The starting design was a 63-residue minibinder, two helices joined by a loop, lying across a mostly helical face of its target, an RCK N-terminal domain-containing protein from Bacillota. All structures and binding changes here were computed, not measured in the lab.

Target, possibly one domain of the full protein: MKILLAGDTKLSGNIIHTLLQNRHSITVLNTDMDYCQQLADQYEELTVLNADNTDIVTLEEANVKKFDSVIAVSDYDSVNFVFCQLCKDLFGIKRLAAIINCPGNAEIFRKLGVDILIDKNSYFLSCIG

Starting binder: MRLSAEERRELLELVRRAIRQLRRLIAKVRRIFGGDHRELKEETIAIVERRIREYQRLARELE

Computed backbone of the complex, before any changes:
């Protein structure tokens, strides 16, 4: 499965490790240059892009439409929401997942097509399977 | 970085399309979000409006 992990949180490292063990094709798009360098050094199989995940031009260049699933992993629900809506509306992505930082926001994410919602400390990979 | 004339035109077209899509997203957010999620609504609109301004500037540079 081709998976795009996009955001600014460093918690995605545990997710990345598990996804690579399950032979998924993983691309990480992260705004932190130093973190991107660490990931690229640590994981030879990983495609890593240092970029803003709310930037449509960047998402087009990353060929977002080729992915089976996208996972929003920012510390801000607003960023995760924007990313998911762009992926859904512009690139036709059907399988949308997001970290939810404020539990009260879960309802509106589900209403707008983000059905897989992740506590930061939760192991979400069983949902992707 | 130097772009060819064709690459410049293609990027301008993409940027203009991006602006239209971001405006549609703002309209959807304003229509769908109620008072229950005011903070998320305001933050989302701010992100999208900032990106629109950046793209409008970029479009002017490419024209």
């Amino acid at each position: 499965m081709k998976i795009l992990l996009a955001g600014d949180t460093k918690l995605s490292g545990n997710i990345i490790h598990t996804l690579l063990q399950n032979r998924h094709s993983i691309t990480v798009l992260n705004t932190d240059m130093d973190y991107c360098q660490q990931l690229a050094d640590q994981y030879e199989e990983l495609t890593v892009l240092n970029a803003d995940n709310t930037d449509i031009v960047t998402l087009e260049e990353a060929n977002v439409k080729k992915f089976d699933s996208v996972i929003a992993v920012s510390d801000y629900d607003s960023v995760n929401f924007v990313f998911c809506q762009l992926c859904k509306d512009l690139f036709g992505i059907k399988r949308l997942a997001a970290i939810i930082n404020c539990p009260g926001n879960a309802e509106i994410f589900r209403k707008l097509g983000v059905d897989i919602l992740i506590d930061k400390n939760s192991y979400f990979l069983s949902c992707i399977g | 970085m130097r772009l060819s004339a064709e690459e410049r035109r293609e990027l301008l077209e993409l940027v203009r399309r991006a602006i239209r899509q971001l405006r549609r997203l703002i309209a959807k957010v304003r229509r769908i979000f109620g008072g229950d999620h005011r903070e998320l609504k305001e933050e989302t609109i701010a992100i999208v409006e900032r990106r629109i301004r950046e793209y409008q500037r970029l479009a002017r540079e490419l024209e």

The binder's first helix ran from Leu14, against target Val57 and Glu60, to Phe33, against target Phe81 and Ile108. The second helix doubled back past target Ser78, Val79 and Val82, bringing the binder's Arg51 and Tyr55 to a polar patch of target Asp52, Thr54 and Asp55. Each mutant was made from, and compared with, the best design so far, the incumbent.

The first mutant changed valine 29 to glutamate in the first helix, where the valine only grazed target Phe81. The predicted consequence for complex formation was a large loss. The mutant could not be placed on the target with confidence, leaving no new contacts to read. A charge beside this hydrophobic patch was probably costly to bury.

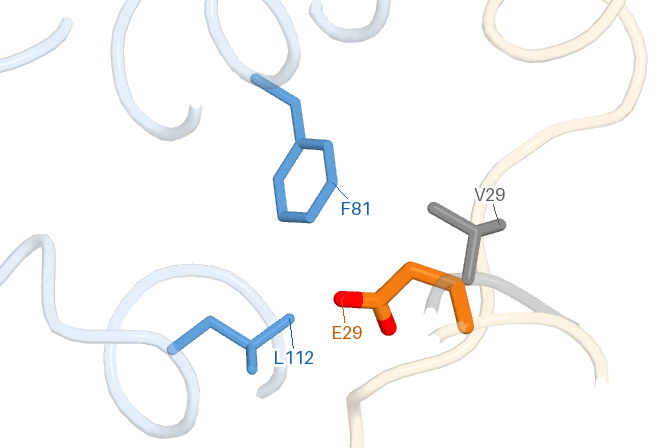
Valine 29 to glutamate, overlaid on the earlier pose, with the old side chain in gray, the new one in orange, and target Phe81 and Leu112 in blue. In every panel, a dashed line is a polar contact in that particular model; only those that persist from model to model count as bonds in the text.

Leucine 22 to alanine shortened a first-helix side chain that rested on target Ile56. Under this substitution, predicted binding was better, and the mutant became the incumbent. The alanine hardly reached Ile56, while binder Ile47 gained contact with target Val82 and binder Tyr55 lost a hydrogen bond to the backbone of target Val57. Removing bulk may have let the helices settle more comfortably.

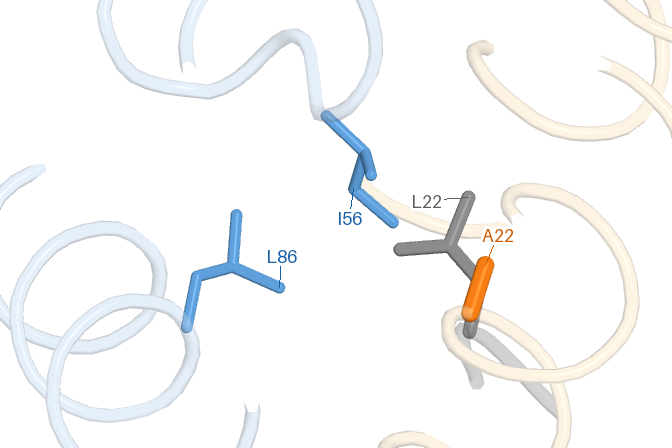
Leucine 22 to alanine, with target Ile56 and Leu86.

In the second helix, isoleucine 47 to valine trimmed a residue that touched target Thr54, Ser78, Val79 and Val82. The modelled mutant seemed to bind about as strongly as the incumbent and was not kept. Valine held on to Thr54 and Val82 alone, suggesting that the other two contacts were dispensable.

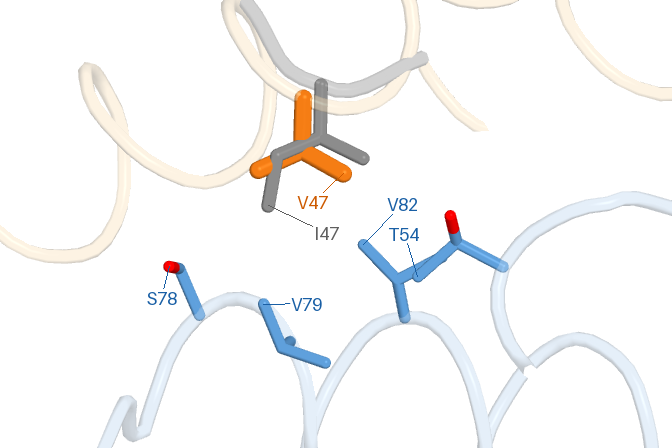
Isoleucine 47 to valine, among target Thr54, Ser78, Val79 and Val82.

Lysine 28 to histidine replaced a first-helix residue that made a hydrogen bond to target Gln85 and a salt bridge with Asp89. The computed verdict was that it made little difference, so lysine stayed. Histidine formed hydrogen bonds to both partners, which may have compensated for the salt bridge.

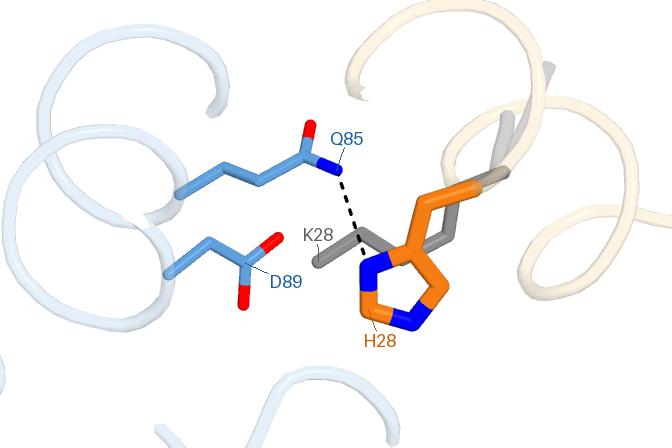
Lysine 28 to histidine, beside target Gln85 and Asp89.

Arginine 51 to glutamine altered the second helix where it formed a salt bridge with target Asp52, hydrogen-bonded to Thr54 and leaned on Asp55. The predicted result was a loss of binding, and arginine was retained. Glutamine merely touched Thr54, and binder Ile47 lost its contact with that residue. This acidic loop probably suited arginine's positive charge and long reach.

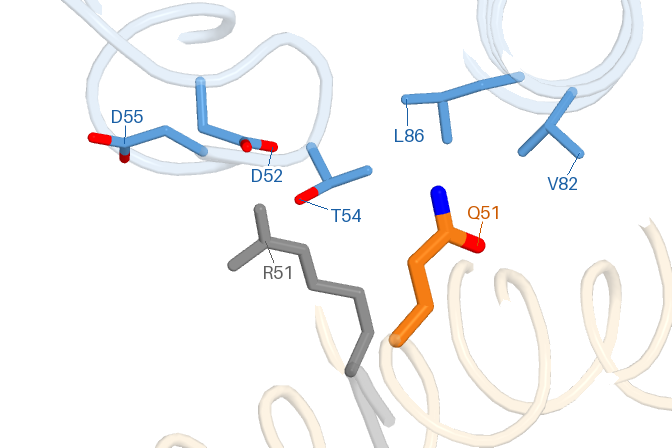
Arginine 51 to glutamine, with target Asp52, Thr54, Asp55, Val82 and Leu86.

Next door, arginine 50 to valine changed a binder residue with no lasting target contact. With this substitution, predicted binding was unaffected, and the incumbent stood. Valine did not engage the target either, and a new hydrogen bond between binder Glu43 and target Ser78 brought no evident benefit.

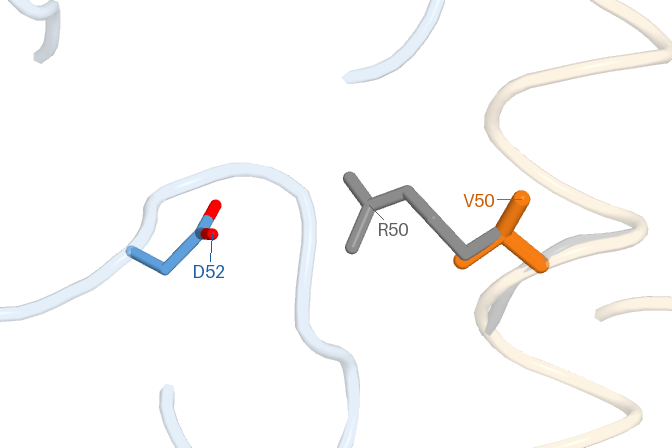
Arginine 50 to valine, with target Asp52.

Arginine 17 to isoleucine exchanged a first-helix residue that formed a salt bridge with target Glu60. In the prediction, this mutant appeared to bind about as well as the incumbent, so it was set aside. Isoleucine made no steady contact. The bridge had apparently contributed little, as is common for charge pairs exposed to water.

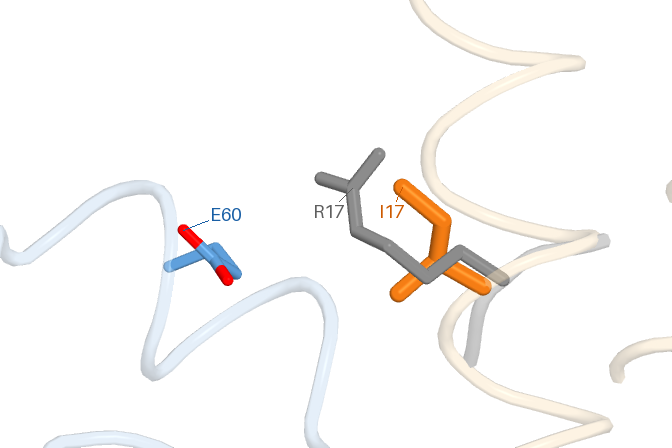
Arginine 17 to isoleucine, with target Glu60.

Isoleucine 47 to tyrosine put an aromatic ring at the second-helix position that met target Thr54, Ser78, Val79 and Val82. The computed verdict was detrimental, and isoleucine remained. Tyrosine hydrogen-bonded to Thr54 and kept all those partners except Ser78. Elsewhere, some contacts formed, but binder Thr44 lost target Val82 and binder Tyr55 lost target Val57. Since the smaller valine had been tolerated, the ring was probably too bulky to fit without shifting its neighbors.

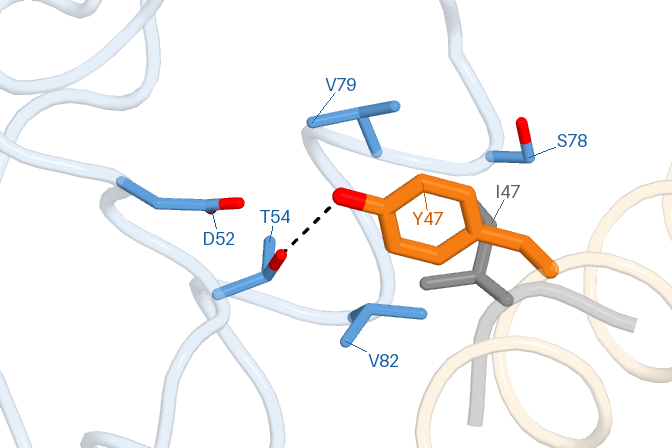
Isoleucine 47 to tyrosine, among target Asp52, Thr54, Ser78, Val79 and Val82.

Valine 15 to methionine lengthened a first-helix side chain that brushed target Val57. The predicted effect on complex formation was negligible, and valine was kept. Methionine made the same glancing contact, so its extra length seemed to find nothing to hold.

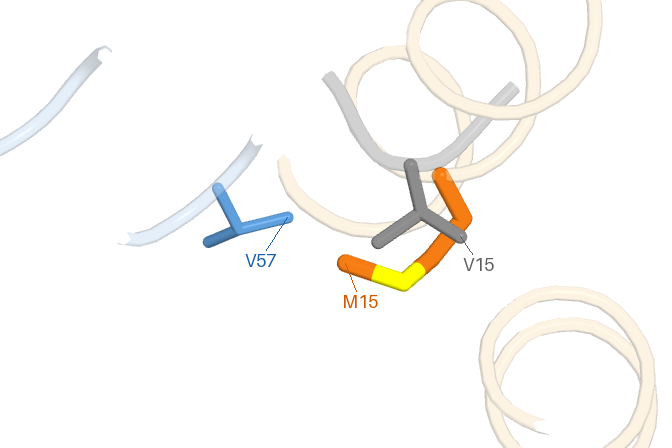
Valine 15 to methionine, near target Val57.

In the binder's loop, histidine 37 to leucine replaced a ring that lay against target Ile108. Under this substitution, modelled binding was unchanged, as was the incumbent. Leucine rested on Ile108 too, suggesting that the contact did not depend on histidine's polar atoms.

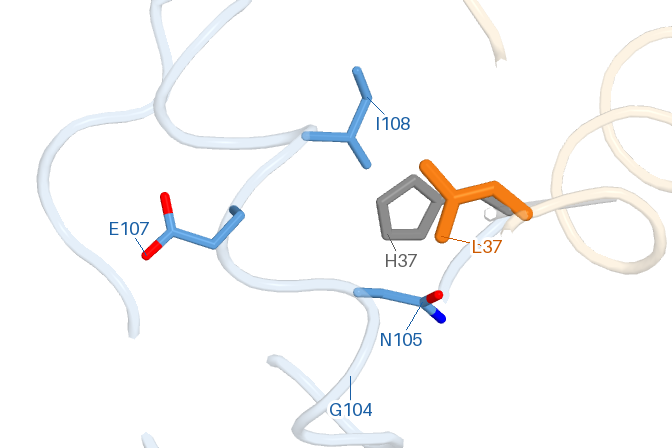
Histidine 37 to leucine, with target Gly104, Asn105, Glu107 and Ile108.

Glutamate 43 to threonine removed a second-helix charge that only skimmed target Ser78. The mutant was expected to bind about as strongly as the incumbent and was not carried forward. Threonine touched Ser78 just as lightly, consistent with a position at the margin of the interface.

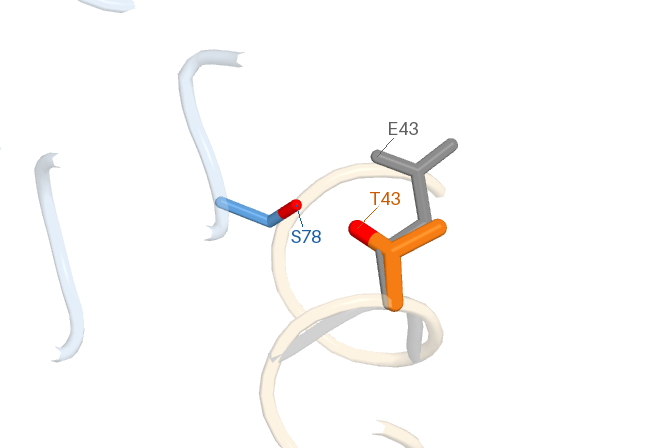
Glutamate 43 to threonine, near target Ser78.

Alanine 22 to glycine took away the first-helix methyl group that just reached target Ile56. The computed verdict was strongly detrimental, so alanine stayed. The contacts did not explain this: glycine still grazed Ile56, and binder Glu43 even gained a hydrogen bond to target Ser78. Glycine's flexibility may have destabilized the helix, whereas alanine supported it without leucine's bulk.

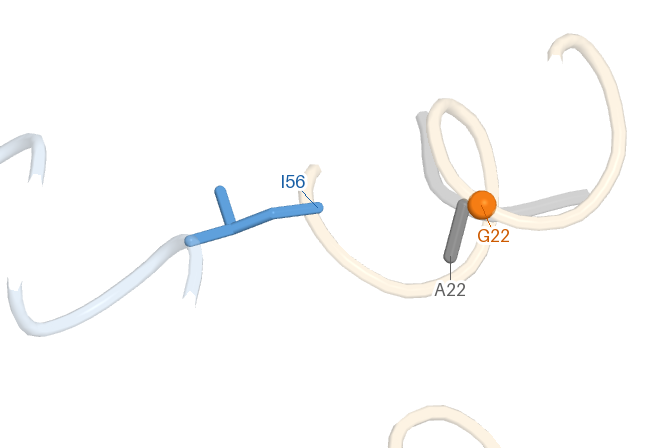
Alanine 22 to glycine, near target Ile56.

Histidine 37 to phenylalanine placed a larger, nonpolar ring at the loop position touching target Ile108. It made no appreciable difference to predicted complex formation, and histidine was retained. Phenylalanine reached target Asn105 and Glu107 as well as Ile108, but those polar neighbors may have offered a hydrophobic ring little reward.

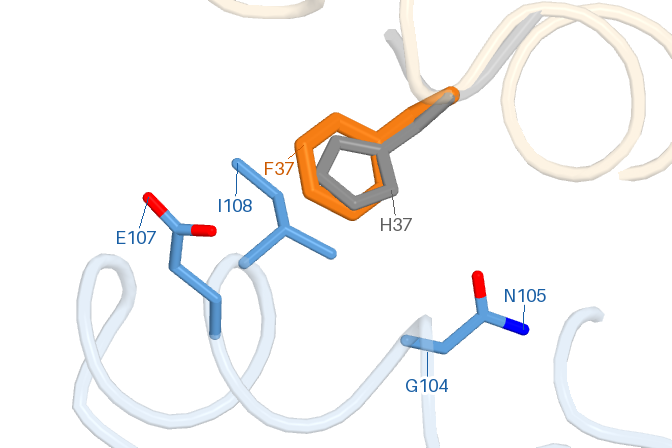
Histidine 37 to phenylalanine, with target Gly104, Asn105, Glu107 and Ile108.

Threonine 44 to valine swapped a hydroxyl for a methyl group where the second helix pressed on target Phe81 and Val82. With this substitution, predicted binding was better, giving a new incumbent that carried both Ala22 and Val44. Valine kept both contacts and added target Ser78. On the other helix, binder Leu25 gained contacts with target Asp89 and Leu90 and a backbone hydrogen bond to Gln85, while binder Lys28 lost its bond to Gln85. A nonpolar side chain of nearly the same shape probably matched the hydrophobic surface better.

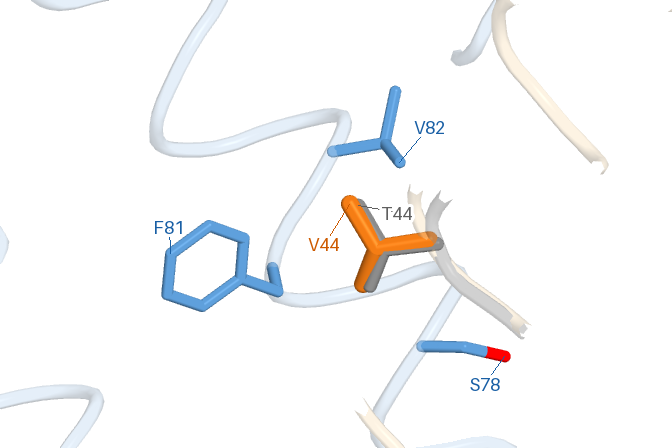
Threonine 44 to valine, with target Ser78, Phe81 and Val82.

Phenylalanine 33 to isoleucine replaced the ring at the end of the first helix that sat on target Phe81 and Ile108. The modelled mutant seemed to bind about as strongly as the incumbent, which kept its place. Isoleucine preserved both contacts while others were traded elsewhere, so hydrophobic character appeared sufficient without a ring.

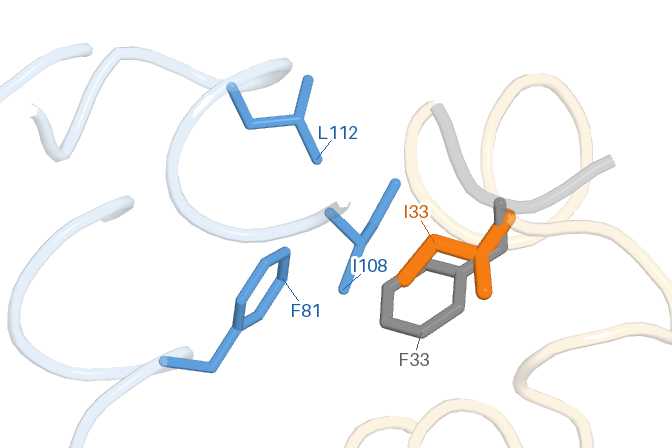
Phenylalanine 33 to isoleucine, with target Phe81, Ile108 and Leu112.

Glutamate 42 to aspartate shortened a second-helix residue that had no stable partner on the target. The prediction rated it inconsequential, and it was not adopted. Aspartate kept the charge and likewise stayed clear of the target, presumably leaving the interface undisturbed.

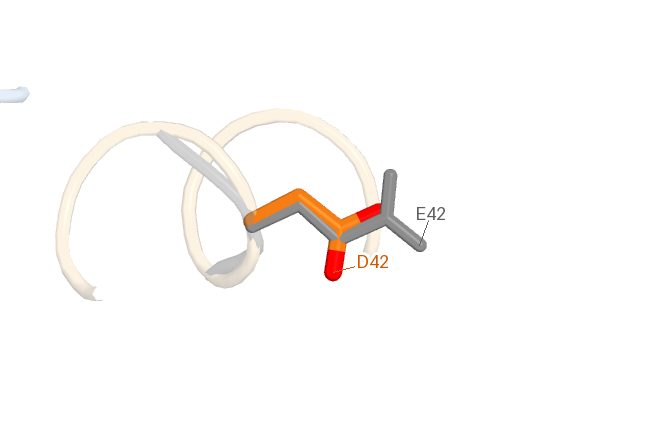
Glutamate 42 to aspartate, with no target residue close enough to be drawn.

The best design overall carried two substitutions, leucine 22 to alanine and threonine 44 to valine. It had a confidently modelled interface and was predicted to bind far better than the starting design.

Final binder: MRLSAEERRELLELVRRAIRQARRLIAKVRRIFGGDHRELKEEVIAIVERRIREYQRLARELE

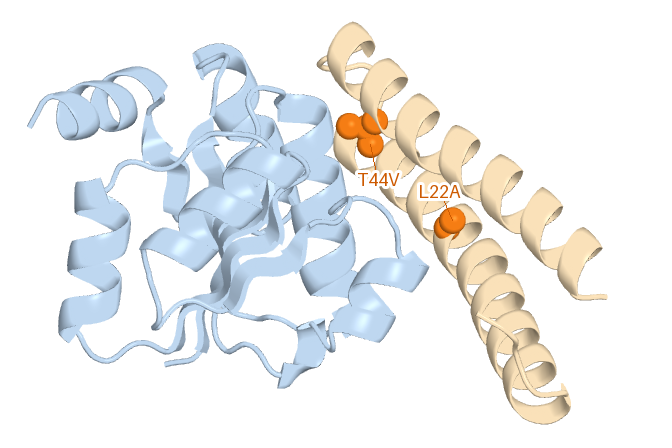
The final complex, with the target in pale blue, the binder in pale orange, and the binder's Ala22 and Val44 side chains as orange spheres.

For this target, the predictions favored a snug hydrophobic center flanked by polar contacts. Binder Val44, Ile47 and Val48 covered the target's Ser78 to Val82 stretch, with valine preferred to threonine at 44 and either isoleucine or valine serving at 47. Binder position 33 accepted either hydrophobic side chain tried against target Phe81 and Ile108, and position 22 did best with small, helix-forming alanine near target Ile56. At the acidic loop around target Asp52, the long, positive Arg51 of the binder was favored. Binder Leu25, Leu40 and Tyr55 also lined the interface, though, like Val48, they were never varied.

The substitutions tried at binder positions 15, 17, 28, 37, 42, 43 and 50 mattered little. What the predictions argued against was a negative charge at 29, glycine at 22, a bulky ring at 47, and a shorter, neutral side chain at 51.